# Side-chain substitutions in a minibinder against a BACON domain protein

The site on this BACON domain-containing protein from Bacteroidales posed a problem of mixed chemistry. Acidic and basic side chains lay close together, interspersed with aromatic and aliphatic ones, so a group that complemented one residue risked conflicting with its neighbor. All structures and binding effects described here came from computation rather than experiment.

Target sequence: MKRLNFFKLLSLVMFSIFSSCSTPSFEETIDGKQSDTIGLSINDTTVDSNGKQLTATTQGMNWKFSEIYDNSKMIEFDNQTTLPFSINGEWFSIVKQSETKFAINVSPNKTGKCRVLEIVMVDRNYSCRLNISQNK

Starting binder sequence: SIEELIERLIKEMKPRASDTAEARELYRALRAVVRQTDVELEEARDPAAVRRKNTKVLERLERQFREYERRAAQ

Here is the predicted structure of the unmutated complex.
Amino acid sequence: MKRLNFFKLLSLVMFSIFSSCSTPSFEETIDGKQSDTIGLSINDTTVDSNGKQLTATTQGMNWKFSEIYDNSKMIEFDNQTTLPFSINGEWFSIVKQSETKFAINVSPNKTGKCRVLEIVMVDRNYSCRLNISQNK
Amino acid sequence: SIEELIERLIKEMKPRASDTAEARELYRALRAVVRQTDVELEEARDPAAVRRKNTKVLERLERQFREYERRAAQ
Repeated sequence: MKRLNFFKLLSLVMFSIFSSCSTPSFEETIDGKQSDTIGLSINDTTVDSNGKQLTATTQGMNWKFSEIYDNSKMIEFDNQTTLPFSINGEWFSIVKQSETKFAINVSPNKTGKCRVLEIVMVDRNYSCRLNISQNK
Repeated sequence: SIEELIERLIKEMKPRASDTAEARELYRALRAVVRQTDVELEEARDPAAVRRKNTKVLERLERQFREYERRAAQ
């Protein structure tokens, strides 16, 4: 019991350190009071190093991708004027198949490091964020 | 003008690969203010007041970004 409590305390301290990263409050002040006009079907997900295909649906039909990050690197992409629309990174692809459906393909991870795909979606003044983490 | 400020900030605040998560959060906040400004202007009875208010918000966000840049240069 004493040794277990020590490990729990150490884990809690590490979690607090990572959780204490500052987040600007502007987005929550402006966006956090808006109704969810996207209705995304999936939440933040962790996938194995083997790779995976994820499918997401939305209740809303008017949203667009706003920002895509490969860890810290912003991925540039064209205007979203036609469907299907694709965004491709070094280890992922995102295909918007319809106004209410998109797929994410995650390649096998051979880098030896965890990696994160961050997807920001917007509809007028509402936004939501989806993180896909891949284990090493 | 607010349009010129927005255009400049979108260009200057765009996250680079060497930036931390803080830069992404600041850029997300910038994009949120831009979207909110557009929505407010569509419905505004006093567009000049909306422009003045949101210019002040953008200037505060710019100060936060300059503080981030200063820390990142250390």

The binder was a helical protein of 74 residues. Its first helix met the target loop around Met74, and its second ran across the target's strands toward the loop bearing Arg124. Each trial modified the incumbent, meaning the best design up to that point, and was compared with it. All substitutions were in the binder.

## 1. Gln64 to Phe

Changing Gln64 to Phe greatly reduced predicted binding. The glutamine, on helix 3, had made no persistent contact with the target, and the variant could not be placed with confidence. The contacts offered no explanation.

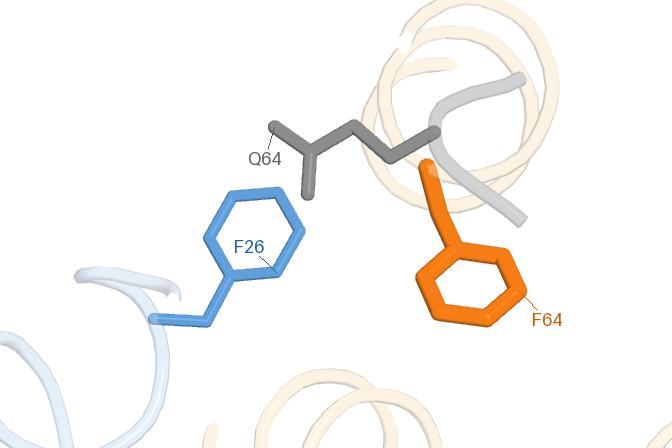
Gln64 to Phe near target Phe26, overlaid on the earlier pose, with the old side chain gray, the new one orange and target residues blue. Only one of the repeated predictions is pictured each time, with dashes for its possible hydrogen bonds; a bond that most other predictions lack is treated as absent in the text.

## 2. Tyr27 to Asp and Ala29 to Leu

Tyr27 to Asp, combined with Ala29 to Leu, came out far behind in the prediction and gave no reliable pose. On helix 2, Tyr27 had rested against target Glu67 and Met74, and Ala29 against target Phe26. Aspartate may have been repelled by Glu67, or leucine may have crowded Phe26.

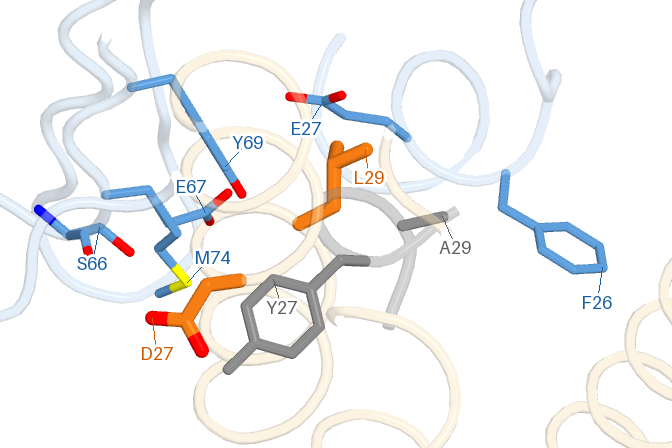
Tyr27 to Asp and Ala29 to Leu, overlaid on the earlier pose, with target Phe26, Glu67 and Met74.

## 3. Ser18 to Glu and Glu25 to Met

With Ser18 changed to Glu and Glu25 to Met, predicted binding was improved. On helix 1, where serine had made no lasting contact, Glu18 lay along target Ser72, Lys73 and Met74 and hydrogen-bonded to the Met74 backbone. On helix 2, Glu25 had formed a salt bridge with target Arg129 but sat near the like charges of target Glu27 and Glu118. Met25 instead packed against target Phe26.

The binder shifted, gaining hydrogen bonds from its Arg24 to the target's Ser72 backbone and from its Arg31 to target Ser66, while its Pro15, Ala17 and Arg28 lost packing contacts. Either the new loop contact or relief of repulsion could have accounted for the gain. Both substitutions were carried forward.

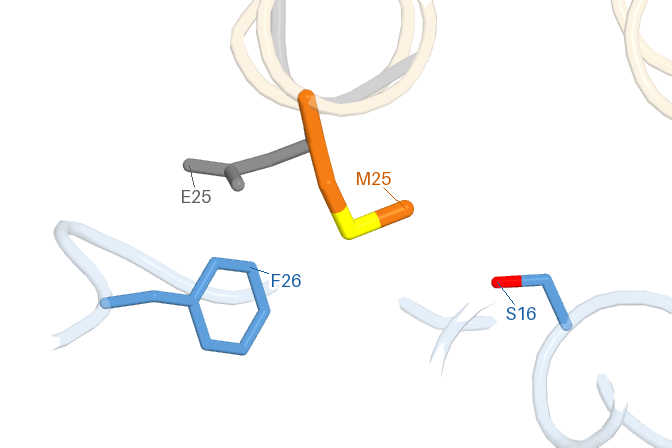
Glu25 to Met beside target Ser16 and Phe26, with the old binder overlaid on the new pose.

## 4. Gln36 to Trp and Glu43 to Tyr

The pairing of Gln36 to Trp with Glu43 to Tyr, both on helix 2, underperformed markedly in silico. Gln36 had hydrogen-bonded to target Asn125, whereas tryptophan packed against target Phe26, Thr29 and Asn125. Tyr43 only grazed target Arg124, replacing a residue with no stable contact.

In the shifted pose, binder Arg35 gained a hydrogen bond to the target's Arg124 backbone, but binder Arg24 lost its bond to the Ser72 backbone and binder Tyr27 left target Glu67. The added aromatic packing apparently did not compensate.

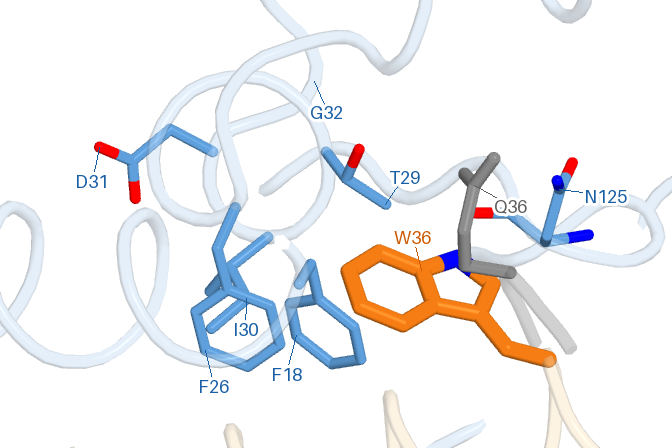
Gln36 to Trp among target Phe26, Thr29 and Asn125.

## 5. Arg71 to Gln

Replacing Arg71 with Gln left predicted binding essentially unchanged. The pose moved, but neither side chain at this helix 3 position engaged the target consistently. The incumbent was retained.

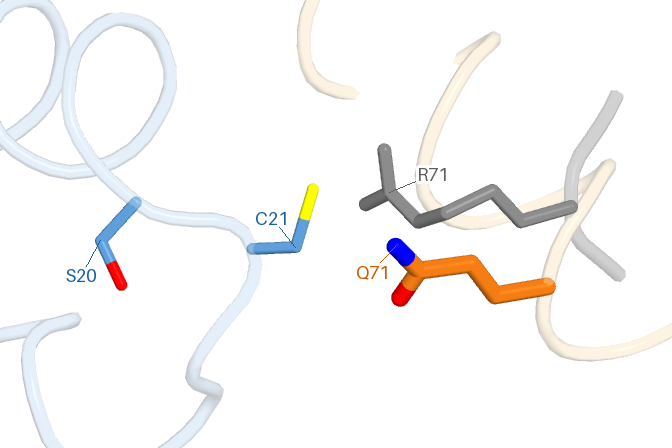
Arg71 to Gln with target Ser20 and Cys21.

## 6. Arg31 to His and Gln64 to Tyr

The variant carrying Arg31 to His and Gln64 to Tyr was predicted to bind worse. His31, on helix 2, gave up the arginine's hydrogen bond to target Ser66 and scarcely reached target Glu67. Gln64, by now resting on target Val13, gave way to a tyrosine against target Met14 and Phe18. Binder Arg35 gained a bond to the target's Arg124 backbone as the pose shifted. Neither substitution could be blamed individually, although both aromatic residues tried at position 64 appeared in losing designs.

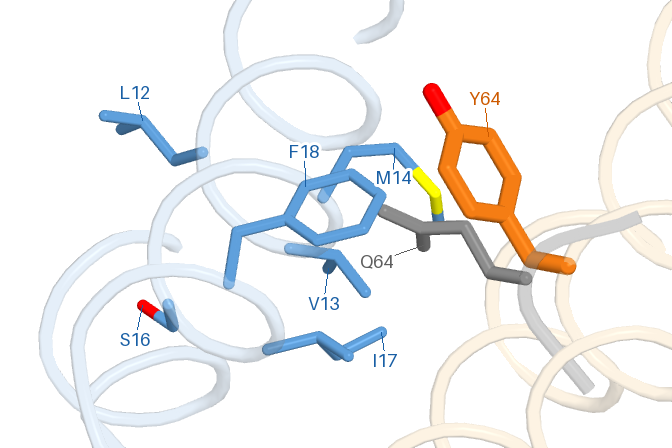
Gln64 to Tyr beside target Val13, Met14 and Phe18.

## 7. Arg24 to Val and Val39 to Asp

Arg24 to Val together with Val39 to Asp was expected to reduce affinity sharply, and no dependable pose emerged. From helix 2, Arg24 had packed against target Tyr69 and Ser72, hydrogen-bonded to the backbones of target Asn71 and Ser72, and paired with target Glu118. Valine lacked both the reach and the polar groups for this role. Farther along the helix, aspartate put a charge where Val39 had rested against target Arg124 and Asn125.

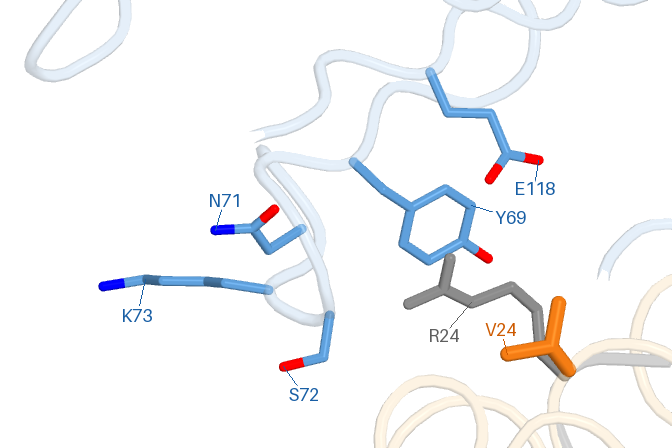
Arg24 to Val, overlaid on the earlier pose, with target Tyr69, Asn71, Ser72 and Glu118.

## 8. Glu18 to Ile and Val39 to Ala

Substituting Ile for Glu18 and Ala for Val39 greatly weakened predicted binding and left the pose uncertain. Isoleucine had no side-chain acceptor to replace the glutamate at the target's Met74 backbone, and alanine offered less surface to target Arg124 and Asn125. Either change may have loosened an end of the interface.

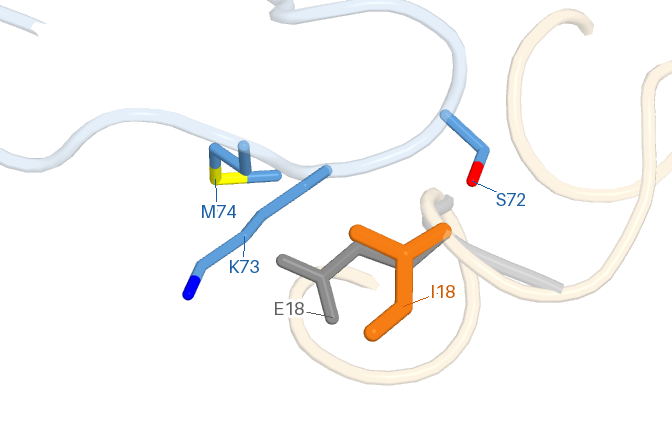
Glu18 to Ile, overlaid on the earlier pose, with target Ser72, Lys73 and Met74.

## 9. Ala21 to Glu and Arg28 to Gln

Ala21 to Glu with Arg28 to Gln, both on helix 2, came out level with the incumbent in the prediction and was not kept. Neither residue at position 21 made a steady contact. Gln28 traded the arginine's salt bridge with target Glu118 for a hydrogen bond and removed a positive charge near target Arg129, effects that may have offset each other.

With the accompanying shift, the backbone of binder Glu18 bonded to target Ser72. Binder Arg24, Tyr27 and Arg31 lost contacts with the target's Ser72 backbone, Glu67 and Ser66, respectively.

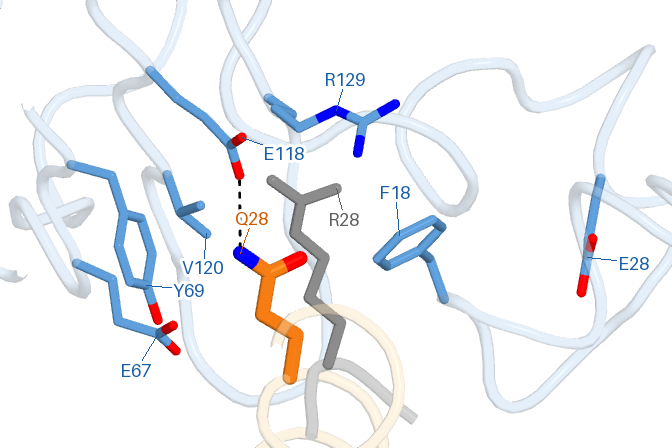
Arg28 to Gln with target Glu118 and Arg129.

## 10. Arg35 to Trp

Arg35 to Trp fell far behind in the prediction, with no trustworthy pose. The flexible arginine on helix 2 had lain against target Val122, Arg124 and Asn125. A broad, rigid indole probably could not follow the same path along this strand and loop.

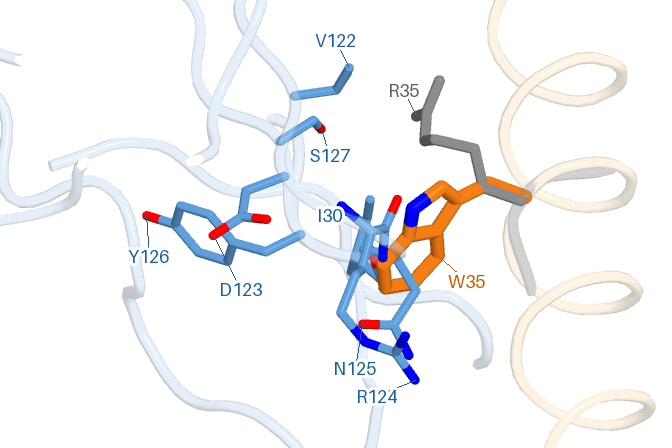
Arg35 to Trp, overlaid on the earlier pose, with target Val122, Arg124 and Asn125.

## 11. Arg24 to Leu

On its own, Arg24 to Leu was predicted to bind far worse and could not be positioned reliably. Leucine, like valine in trial 7, could supply neither the hydrogen bonds to the target's Asn71 and Ser72 backbone nor the salt bridge to target Glu118. This isolated change suggested that hydrophobic packing alone was insufficient here.

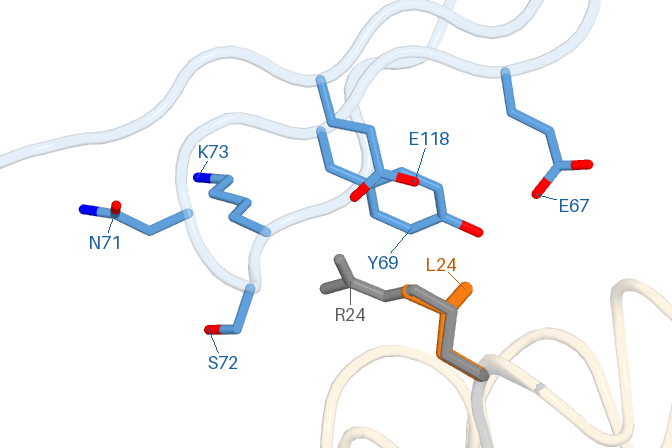
Arg24 to Leu, overlaid on the earlier pose, with target Tyr69, Asn71, Ser72 and Glu118.

## 12. Glu18 to Asp and Arg28 to Gln

When Glu18 to Asp accompanied Arg28 to Gln, predicted binding was strongly reduced. Asp18 kept the bond to the target's Met74 backbone but no longer packed against target Ser72. Gln28 hydrogen-bonded to target Glu118 and Arg129. In the altered pose, binder Val57 met target Phe26 and binder Tyr27 left target Glu67. Because Gln28 had been tolerated in trial 9, the shorter Asp18 was the likelier cause, although it was never tested alone.

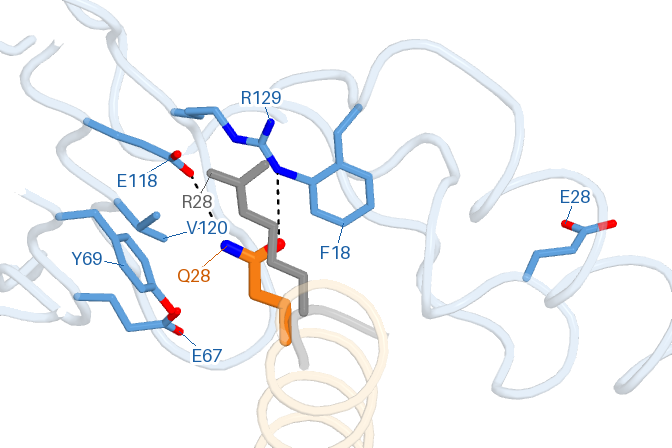
Arg28 to Gln with target Glu67, Glu118 and Arg129.

## 13. Arg28 to Ser and Val39 to Ala

A design with Arg28 to Ser and Val39 to Ala underperformed severely in silico, leaving its placement unresolved. Serine was probably too short to reach target Glu118, as arginine and glutamine had done. Ala39, which offered less packing to target Arg124 and Asn125, had also featured in the loss in trial 8, so the cause remained ambiguous.

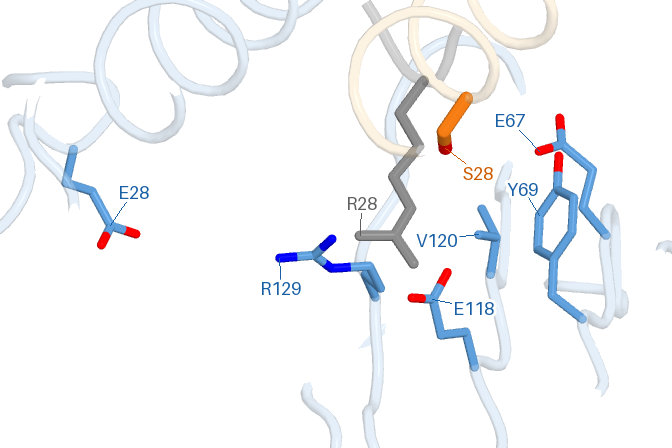
Arg28 to Ser, overlaid on the earlier pose, with target Glu118 and Arg129.

## 14. Ala21 to Arg

Ala21 to Arg was expected to enhance affinity. Where alanine had made no sustained contact, arginine formed a salt bridge with target Glu118, and the pose adjusted. The new charge also lay near target Arg129, but the attraction appeared to outweigh that repulsion. This variant became the incumbent.

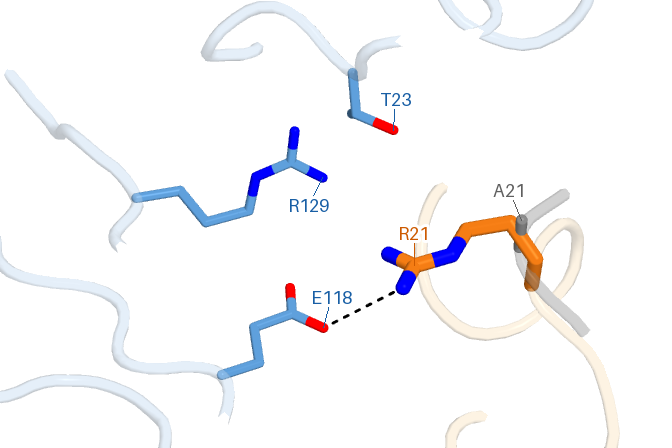
Ala21 to Arg with target Glu118 and Arg129.

## 15. Arg31 to Leu and Glu40 to Gln

Arg31 to Leu, made alongside Glu40 to Gln, outperformed the incumbent in silico. Leu31 gave up the hydrogen bond to target Ser66 and packed against target Glu67, which histidine had hardly reached in trial 6. Position 40, also on helix 2, had no regular contact before or after.

As the binder resettled, its Tyr27 left target Glu67, while its Arg28 packed against that residue and formed a salt bridge with it. Binder Arg35 bonded to the target's Arg124 backbone. The benefit may have come partly from this rearrangement and could not be assigned to one substitution. Both were retained.

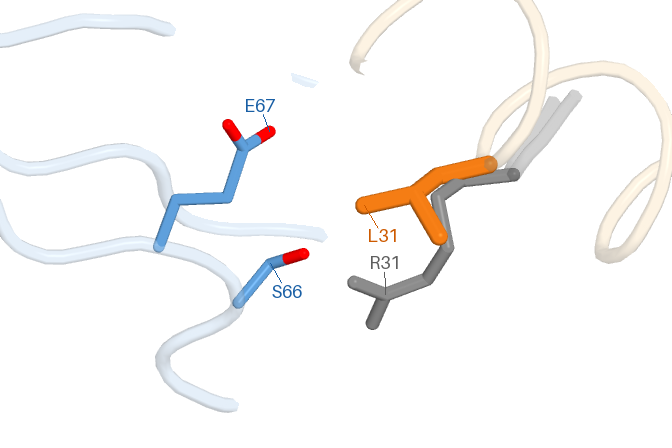
Arg31 to Leu beside target Ser66 and Glu67.

## 16. Ala32 to Met and Gln36 to Ile

Predicted binding dropped steeply with Ala32 to Met and Gln36 to Ile, and the pose was indeterminate. Methionine added bulk at a helix 2 position then lacking a stable contact. Isoleucine removed the amide that had hydrogen-bonded to target Asn125, a plausible liability given that the bond was also lost in trial 4.

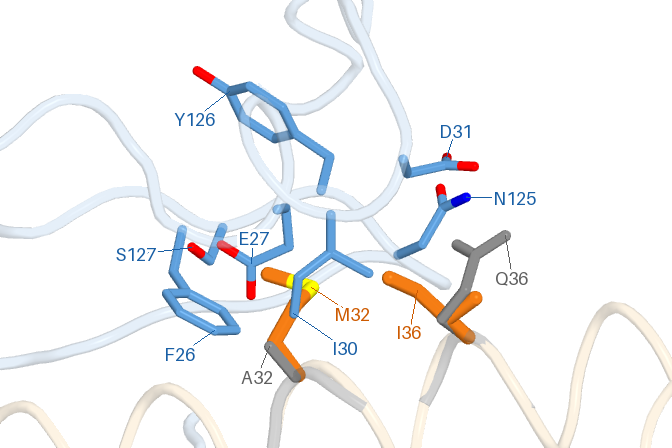
Ala32 to Met and Gln36 to Ile, overlaid on the earlier pose, with target Phe26, Glu27 and Asn125.

## 17. Glu18 to Lys and Tyr27 to Met

The combination of Glu18 to Lys and Tyr27 to Met came out far behind in the prediction, without a credible pose. Lysine brought a like charge toward target Lys73 and could not accept a hydrogen bond from the target's Met74 backbone. Methionine removed the aromatic ring that had packed against Met74. Either could have disrupted contact with this loop.

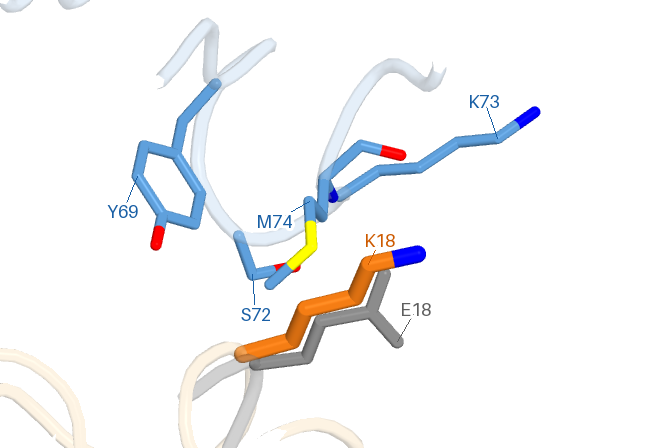
Glu18 to Lys, overlaid on the earlier pose, with target Ser72, Lys73 and Met74.

## 18. Ala17 to Leu

Ala17 to Leu was predicted to bind much worse, and no pose could be assigned with confidence. In the incumbent, this helix 1 alanine sat against target Tyr69. The result suggested a close fit with little room for a larger side chain.

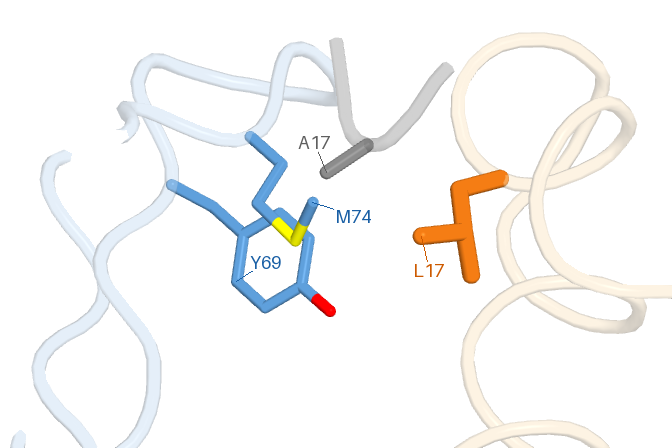
Ala17 to Leu beside target Tyr69 and Met74.

## The final design and the preferences of the site

The best design came from trial 15 and carried Ser18 to Glu, Ala21 to Arg, Glu25 to Met, Arg31 to Leu and Glu40 to Gln. It was predicted to bind far better than the starting binder, with a confidently modelled interface.

Final binder sequence: SIEELIERLIKEMKPRAEDTREARMLYRALLAVVRQTDVQLEEARDPAAVRRKNTKVLERLERQFREYERRAAQ

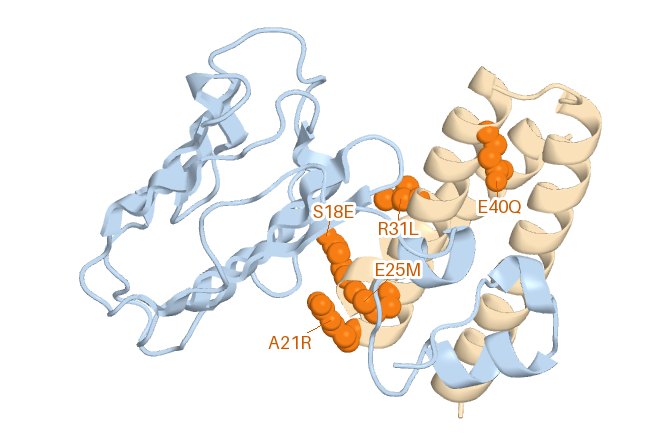
The final complex, with the target pale blue, the binder pale orange and side chains differing from the start as orange spheres.

The predictions favored long, basic binder side chains facing the target's acidic strand residues: Arg21 and Arg24 at Glu118, and Arg28 at both Glu118 and Glu67, with Leu31 alongside Glu67. Single substitutions supported arginine at 21 and 24, whereas glutamine at 28 was tolerated in one pairing. Near the target's Tyr69 and Met74, they favored a small residue at binder position 17 and, on evidence from paired changes, glutamate at 18 and tyrosine at 27.

At the target's Arg124 and Asn125 loop, the preferred binder had a flexible Arg35, a hydrogen-bonding Gln36 and a nonpolar Val39, with its Glu42 and Glu43 countering the charge of Arg124. Binder Met25 and Gln40 lacked steady contacts in the final model, so their roles remained uncertain.

The clearest changes to avoid, according to the predictions, were an aliphatic residue at binder position 24, added bulk at 17, tryptophan at 35 and phenylalanine at 64. Paired trials also argued against shortening or reversing the charge of Glu18, replacing the Gln36 amide with a hydrophobic group, and trimming or charging Val39.